Target, FK506-binding protein 2 from Saccharomycetales: MLSQIWILFTFMVCVIASKSKSDGLKFEITKKIPISKCKLKALPGDMVSVHYTGSLAENGKVFDSSLRRNEPIQFKLGAGQVIAGWEQGITGMCLGEKRTLHIPPELAYGSRGAGGVIPPNAVLDFDVELVDIARN

Starting antibody Fv, numbered sequentially along each chain: VH: EVQLVQSGAEVKKPGSSVKVSCKASGGRSGSLYISWVRQAPGQGLEWMGVIYAIADAINYAQKFQGRVTITADESTSTAYMELSSLRSEDTAVYYCARSYLILFGSFYWGQGTLVTVSS VL: NFMLTQPHSVSESPGKTVTISCTRSSGNIGSQWVQWYQQRPGSAPTTVIYEDNKRPSGVPDRFSGSIDSSSNSASLTISGLKTEDEADYYCQSFDSSTGYWVFGGGTKLTVL

Here is the predicted structure of the unmutated complex.
Amino acid sequence: MLSQIWILFTFMVCVIASKSKSDGLKFEITKKIPISKCKLKALPGDMVSVHYTGSLAENGKVFDSSLRRNEPIQFKLGAGQVIAGWEQGITGMCLGEKRTLHIPPELAYGSRGAGGVIPPNAVLDFDVELVDIARN
Amino acid sequence: EVQLVQSGAEVKKPGSSVKVSCKASGGRSGSLYISWVRQAPGQGLEWMGVIYAIADAINYAQKFQGRVTITADESTSTAYMELSSLRSEDTAVYYCARSYLILFGSFYWGQGTLVTVSS
Amino acid sequence: NFMLTQPHSVSESPGKTVTISCTRSSGNIGSQWVQWYQQRPGSAPTTVIYEDNKRPSGVPDRFSGSIDSSSNSASLTISGLKTEDEADYYCQSFDSSTGYWVFGGGTKLTVL
Repeated sequence: MLSQIWILFTFMVCVIASKSKSDGLKFEITKKIPISKCKLKALPGDMVSVHYTGSLAENGKVFDSSLRRNEPIQFKLGAGQVIAGWEQGITGMCLGEKRTLHIPPELAYGSRGAGGVIPPNAVLDFDVELVDIARN
Repeated sequence: EVQLVQSGAEVKKPGSSVKVSCKASGGRSGSLYISWVRQAPGQGLEWMGVIYAIADAINYAQKFQGRVTITADESTSTAYMELSSLRSEDTAVYYCARSYLILFGSFYWGQGTLVTVSS
Repeated sequence: NFMLTQPHSVSESPGKTVTISCTRSSGNIGSQWVQWYQQRPGSAPTTVIYEDNKRPSGVPDRFSGSIDSSSNSASLTISGLKTEDEADYYCQSFDSSTGYWVFGGGTKLTVL
């Protein structure tokens, strides 16, 4: 079931992203939620709360983390509030699931980077944990 | 919503230093990515520098290199800007502004701190 | 290092459309995101456009941003002008090599 959801999500996003010629998002599930305990999965439109640590794949340098503040970031999934790699990588996560996201620049900050913290064309690694879903 | 609350107005003599604080309330907006910008009376916005606290990365505008020190205390969600060797042309409103990184559209400015340098 | 150049002032009547330009002196305007800030007298700046053309929550859709690679400029367009739009407007971008913020000189918008 998780592989089918992952495949379907990747297929939909890969169709949109295929015009960019990127390899697309890759991820590993680092804390799996058994299907019998996965009562809620993140979907577009949900308000999600996520703990994360982001690093540059090139050198492992951490550029941001919610864990040092012990406060997850909240955003509306599917609303363009975060980079596309997060939207792809968090959609379909079970509540409590952890993943490592490997995000190519086309799904992150691209050739522009972000204010001298993220250099141009950076590949990003994110450890993410989905800690809350608010749906209405 | 994140709010940035700055310390109050200060009157300083030439040659002294000023240290302005900027506290981020709400905490839910991520790490302290705080830029410092000043505005002299009747003038435009002038960037001074930025701190990316989690990366321990600090950049200063060349004009202020050697006179400005930007620091942060993540435990209190507070950034600081200290400007030394003050002169009359440093009279300005000093703003802190949150740089975006993870959460797009999170551009917040502090209310500003008037620093008056007079003899 | 580069500069962002804005007209010193623009004016237009209520209900009309105004465009404020922001021209980059060297390098490509499209290589880094452009933000637009509104500043009313006595107030701190507020963001009206980020990432070239996106609006923060609460900013009316009559505010729009665009990039023109051929003139190496960004533009803020305000349609249906209202008297409360009278303010100073600043464009801002980044120097990717240094991480520096770069501000335009500002434009005073008068609504007559």

All structures and binding outcomes here are computational predictions, and none has been measured.

## Variant 1

Light Gln32 to Tyr replaces a side chain that hydrogen-bonds to the backbone of target Arg112. The predicted affinity trails that of the running best, here the starting design. No reliable pose emerges, so we can only suspect that the ring is too bulky.

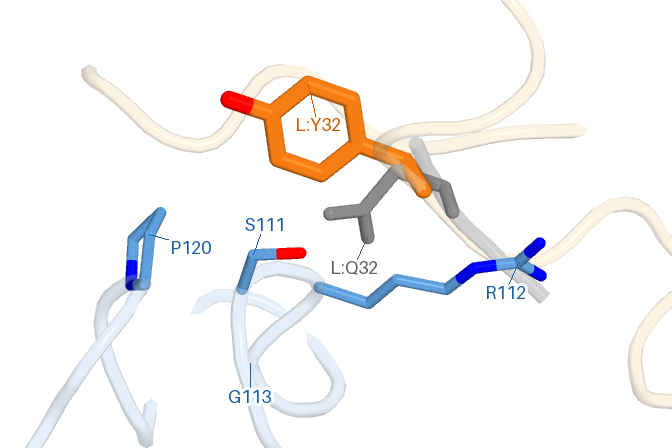
Light Gln32 to Tyr near target Arg112 and Gly113, with the old side chain gray, the new orange and the target blue. In every panel, a dashed line is a polar contact in that particular model; only those that persist from model to model count as bonds in the text.

## Variant 2

Heavy Arg28 to Asn, heavy Phe104 to Leu and light Gln32 to Ser come together. Arg28 grazes target Gln74, Phe104 lies against target Gln81, Val82, Ile83 and Tyr109, and Gln32 bonds to target Arg112. Predicted affinity is higher, and this becomes the running best.

Asn28 meets target Ile73 and Gln74, hydrogen-bonding to the latter's backbone. Leu104 gives up Tyr109 but keeps the other contacts, including a backbone hydrogen bond with Gln81, while Ser32 only brushes Arg112. Asn28's new bond may help, but no single mutation can be credited.

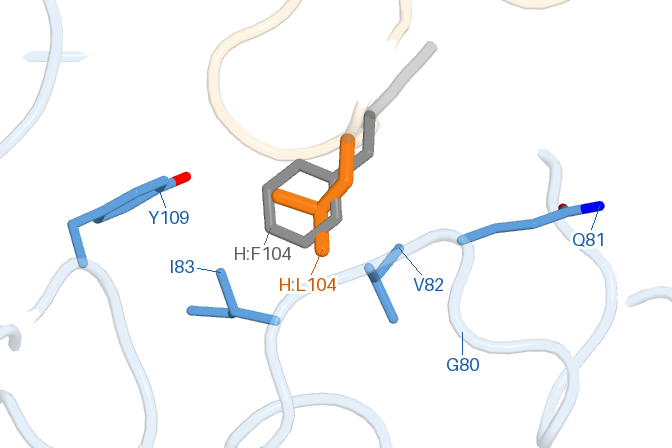
Heavy Phe104 to Leu beside target Gln81, Val82, Ile83 and Tyr109.

## Variant 3

Heavy Leu104 to Tyr alters the residue resting on target Gln81, Val82 and Ile83. In short, the prediction is far worse. Tyrosine keeps those contacts, though heavy Asn28 loses target Ile73. That hardly explains so large a drop; perhaps the hydroxyl-bearing ring suits this nonpolar patch poorly.

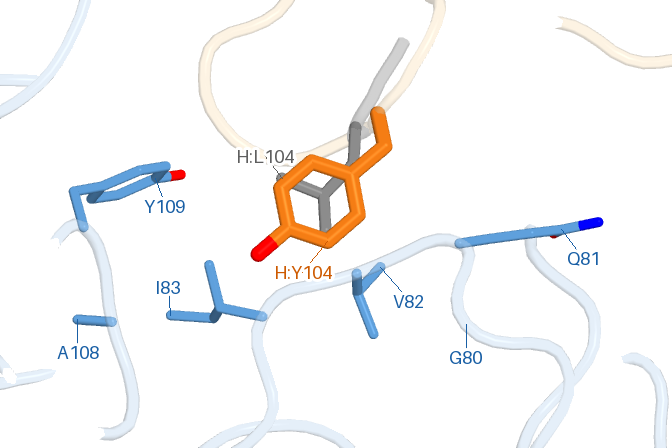
Heavy Leu104 to Tyr beside target Gln81, Val82, Ile83 and Tyr109.

## Variant 4

Heavy Ser29 to Ile enlarges a CDR-H1 residue touching target Glu71. Modelled affinity falls far short of the running best. The complex cannot be placed with confidence, but a branched, nonpolar group may crowd this polar spot.

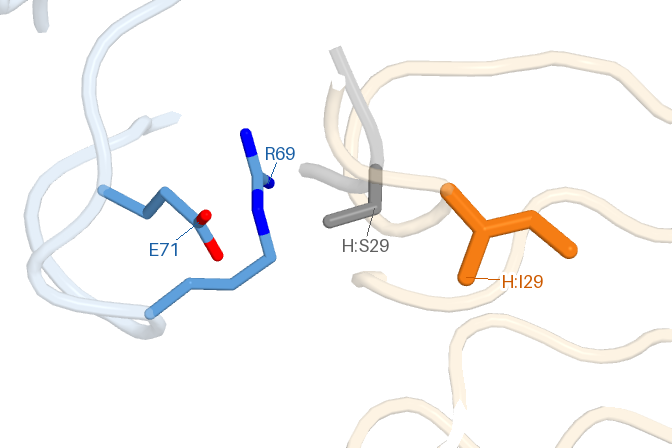
Heavy Ser29 to Ile near target Arg69 and Glu71.

## Variant 5

Heavy Ser31 to Arg changes a residue that skims target Asp64 and Ser65. Against the running best, predicted affinity is much lower. No trustworthy pose shows why. Arginine could in principle pair with Asp64, but there may be no room for it.

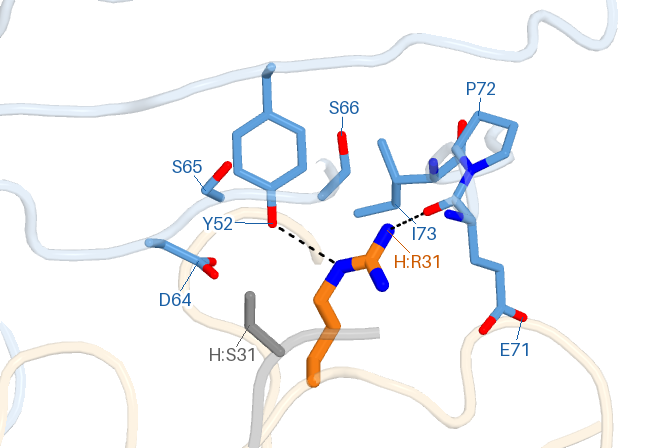
Heavy Ser31 to Arg near target Asp64, Ser65 and Glu71.

## Variant 6

Heavy Tyr52 to Leu removes a CDR-H2 ring lying on target Val117. In a word, the prediction is better, and the mutation joins the running best. Leucine reaches target Phe63 as well as Val117, while heavy Tyr33 gains contact with Val117 and a hydrogen bond to the backbone of target Gly115. The smaller hydrophobic group probably lets its neighbour settle in.

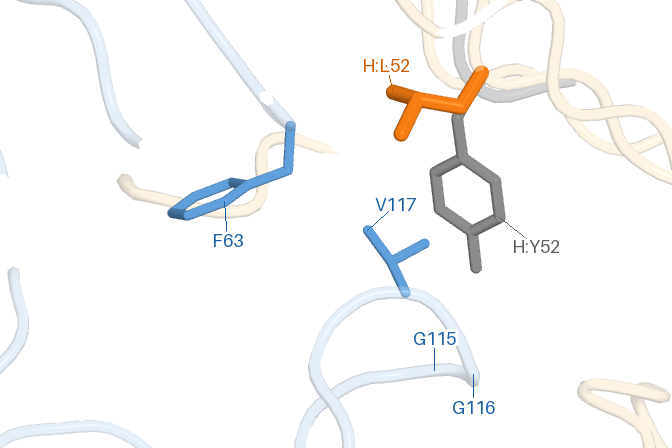
Heavy Tyr52 to Leu beside target Phe63, Gly115 and Val117.

## Variant 7

Light Asp52 to Tyr replaces the CDR-L2 salt-bridge partner of target Arg112. Computed affinity roughly equals that of the running best, so aspartate stays. Tyrosine lies against Arg112 and hydrogen-bonds to it, which plausibly offsets the lost charge pairing.

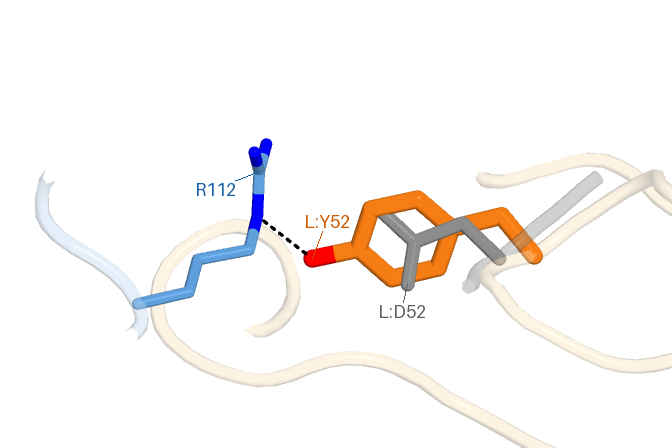
Light Asp52 to Tyr beside target Arg112.

## Variant 8

The heavy chain takes Asn28 to Tyr, Ile54 to Ser and Ile102 to Met. On the target, Asn28 touches Ile73 and Gln74, Ile54 covers Val62 through Ser65 and Arg68, and Ile102 sits among Tyr52, Ile73, Val82, Trp86 and Phe126. Predicted affinity is lower than for the running best.

Tyr28 merely grazes target Glu71. Ser54 hydrogen-bonds to target Asp64 but sheds most of the packing, and Met102 loses target Ile73 and Val82. Any of these losses could contribute.

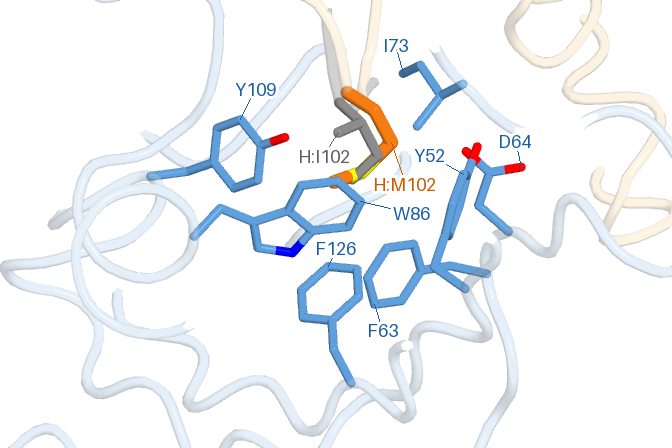
Heavy Ile102 to Met among target Tyr52, Ile73, Trp86 and Phe126.

## Variant 9

Heavy Leu32 to Asp puts a charge where leucine just reaches target Arg69. The computed verdict is worse. Aspartate forms a salt bridge with Arg69, but heavy Ser29 and Ser31 lose hydrogen bonds, and heavy Leu101 leaves target Val117. The new pair apparently does not repay those losses.

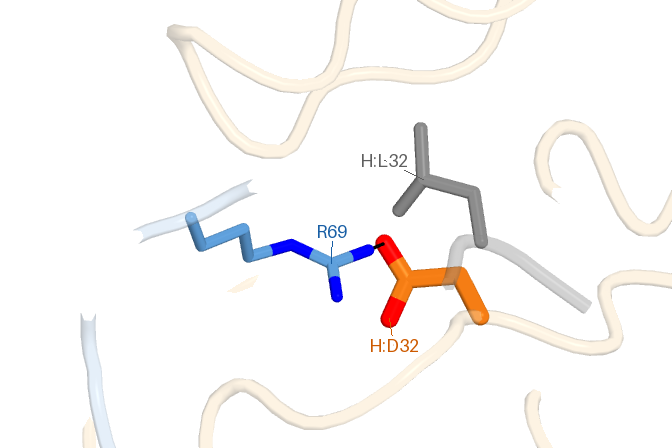
Heavy Leu32 to Asp beside target Arg69.

## Variant 10

Heavy Ser29 to Phe replaces a serine that now touches target Ser66 and Glu71 and bonds to the Glu71 backbone. Expected affinity lies far below that of the running best. The pose is uncertain, but together with isoleucine's result, this suggests that large nonpolar groups fit badly here.

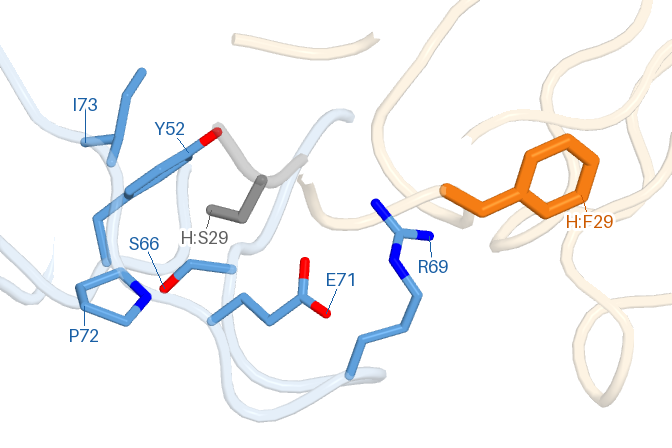
Heavy Ser29 to Phe, overlaid on the earlier design's pose, near target Ser66 and Glu71.

## Variant 11

Heavy Gly27 to Lys adds a side chain where there is no consistent target contact. Relative to the running best, modelled affinity is lower. Lysine and heavy Asn28 both gain packing with target Gln74, but heavy Ser29 loses target Glu71, and heavy Ser31 bonds to target Asp64 through its side chain instead of its backbone. Glycine's flexibility may help CDR-H1 seat itself.

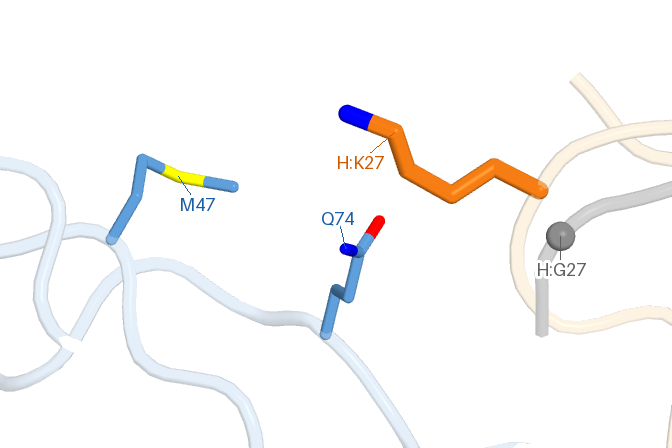
Heavy Gly27 to Lys near target Met47 and Gln74.

## Variant 12

Heavy Tyr100 to Ser shrinks a CDR-H3 residue with no lasting hold on the target. Put simply, the prediction is better, and this becomes the running best. Serine makes no steady contact either; heavy Asn28 gains packing with target Gln74, while heavy Ser29 loses target Glu71. These shifts do not explain the gain, which may come from loop shape.

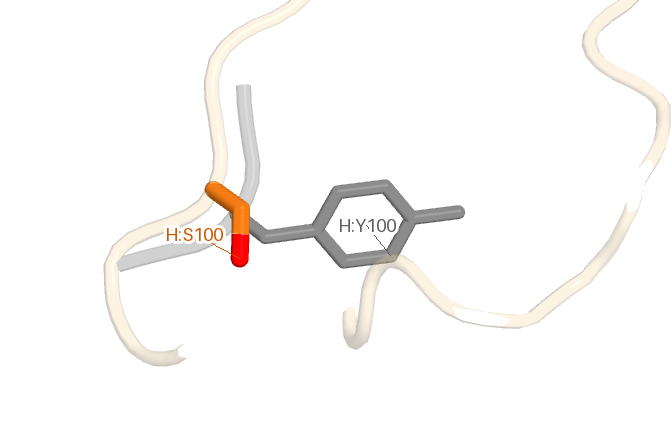
Heavy Tyr100 to Ser, with no target residue near enough to draw.

## Variant 13

Heavy Ile54 to Glu puts a charge on the residue spanning target Val62 through Ser65 and Arg68. The predicted affinity trails that of the running best. Glutamate forms a salt bridge with target Arg69, but loses most of the packing and sits near negatively charged target Asp64. As with serine, lost nonpolar coverage is a likely cost, here compounded by repulsion.

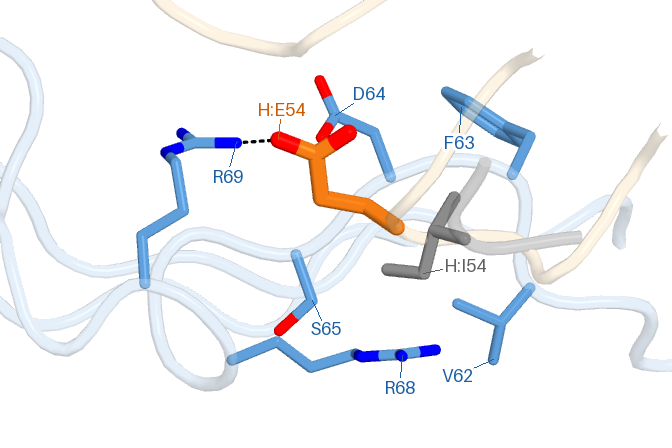
Heavy Ile54 to Glu beside target Phe63, Asp64, Arg68 and Arg69.

## Variant 14

Heavy Ile102 to Leu moves a methyl branch within the pocket of target Tyr52, Ile73, Trp86 and Phe126. In a word, the prediction is worse. Leucine keeps these contacts and adds target Ile83, while the hydrogen bond to target Arg69 passes from heavy Gly30 to heavy Ser77. The contacts give no clear cause; isoleucine's shape may simply fit better.

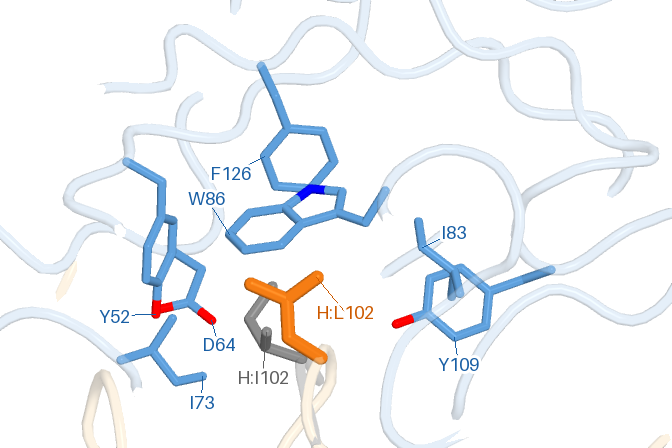
Heavy Ile102 to Leu among target Tyr52, Ile73, Ile83, Trp86 and Phe126.

## What the predictions favor

The overall best is variant 12, predicted to bind far better than the start. It carries heavy Arg28 to Asn, Tyr52 to Leu, Tyr100 to Ser and Phe104 to Leu, plus light Gln32 to Ser.

Its sequence: VH: EVQLVQSGAEVKKPGSSVKVSCKASGGNSGSLYISWVRQAPGQGLEWMGVILAIADAINYAQKFQGRVTITADESTSTAYMELSSLRSEDTAVYYCARSSLILLGSFYWGQGTLVTVSS VL: NFMLTQPHSVSESPGKTVTISCTRSSGNIGSSWVQWYQQRPGSAPTTVIYEDNKRPSGVPDRFSGSIDSSSNSASLTISGLKTEDEADYYCQSFDSSTGYWVFGGGTKLTVL

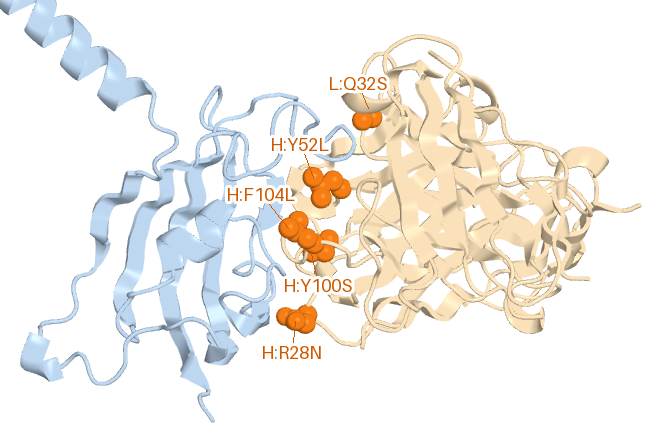
The final complex, with the target pale blue, the binder pale orange and side chains differing from the start as orange spheres.

The confidently modelled interface centres on aliphatic heavy residues 101 to 104, with Ile102 in the target's aromatic pocket and Leu104 against target Val82 and Ile83. The predictions also favor aliphatic heavy Leu52 and Ile54 around target Phe63, and small residues at heavy 27, 29, 31 and 100. Heavy Asn28, Gly30, Ser31 and Tyr33 supply hydrogen bonds. Light Gly30, Trp33 and Asp52 hold target Arg112, with tyrosine serving about as well as that aspartate.

They disfavor bulk at heavy 29 and 31, tyrosine at heavy 104 or light 32, and acidic residues at heavy 32 or 54, which gain a salt bridge to target Arg69 while giving up existing contacts.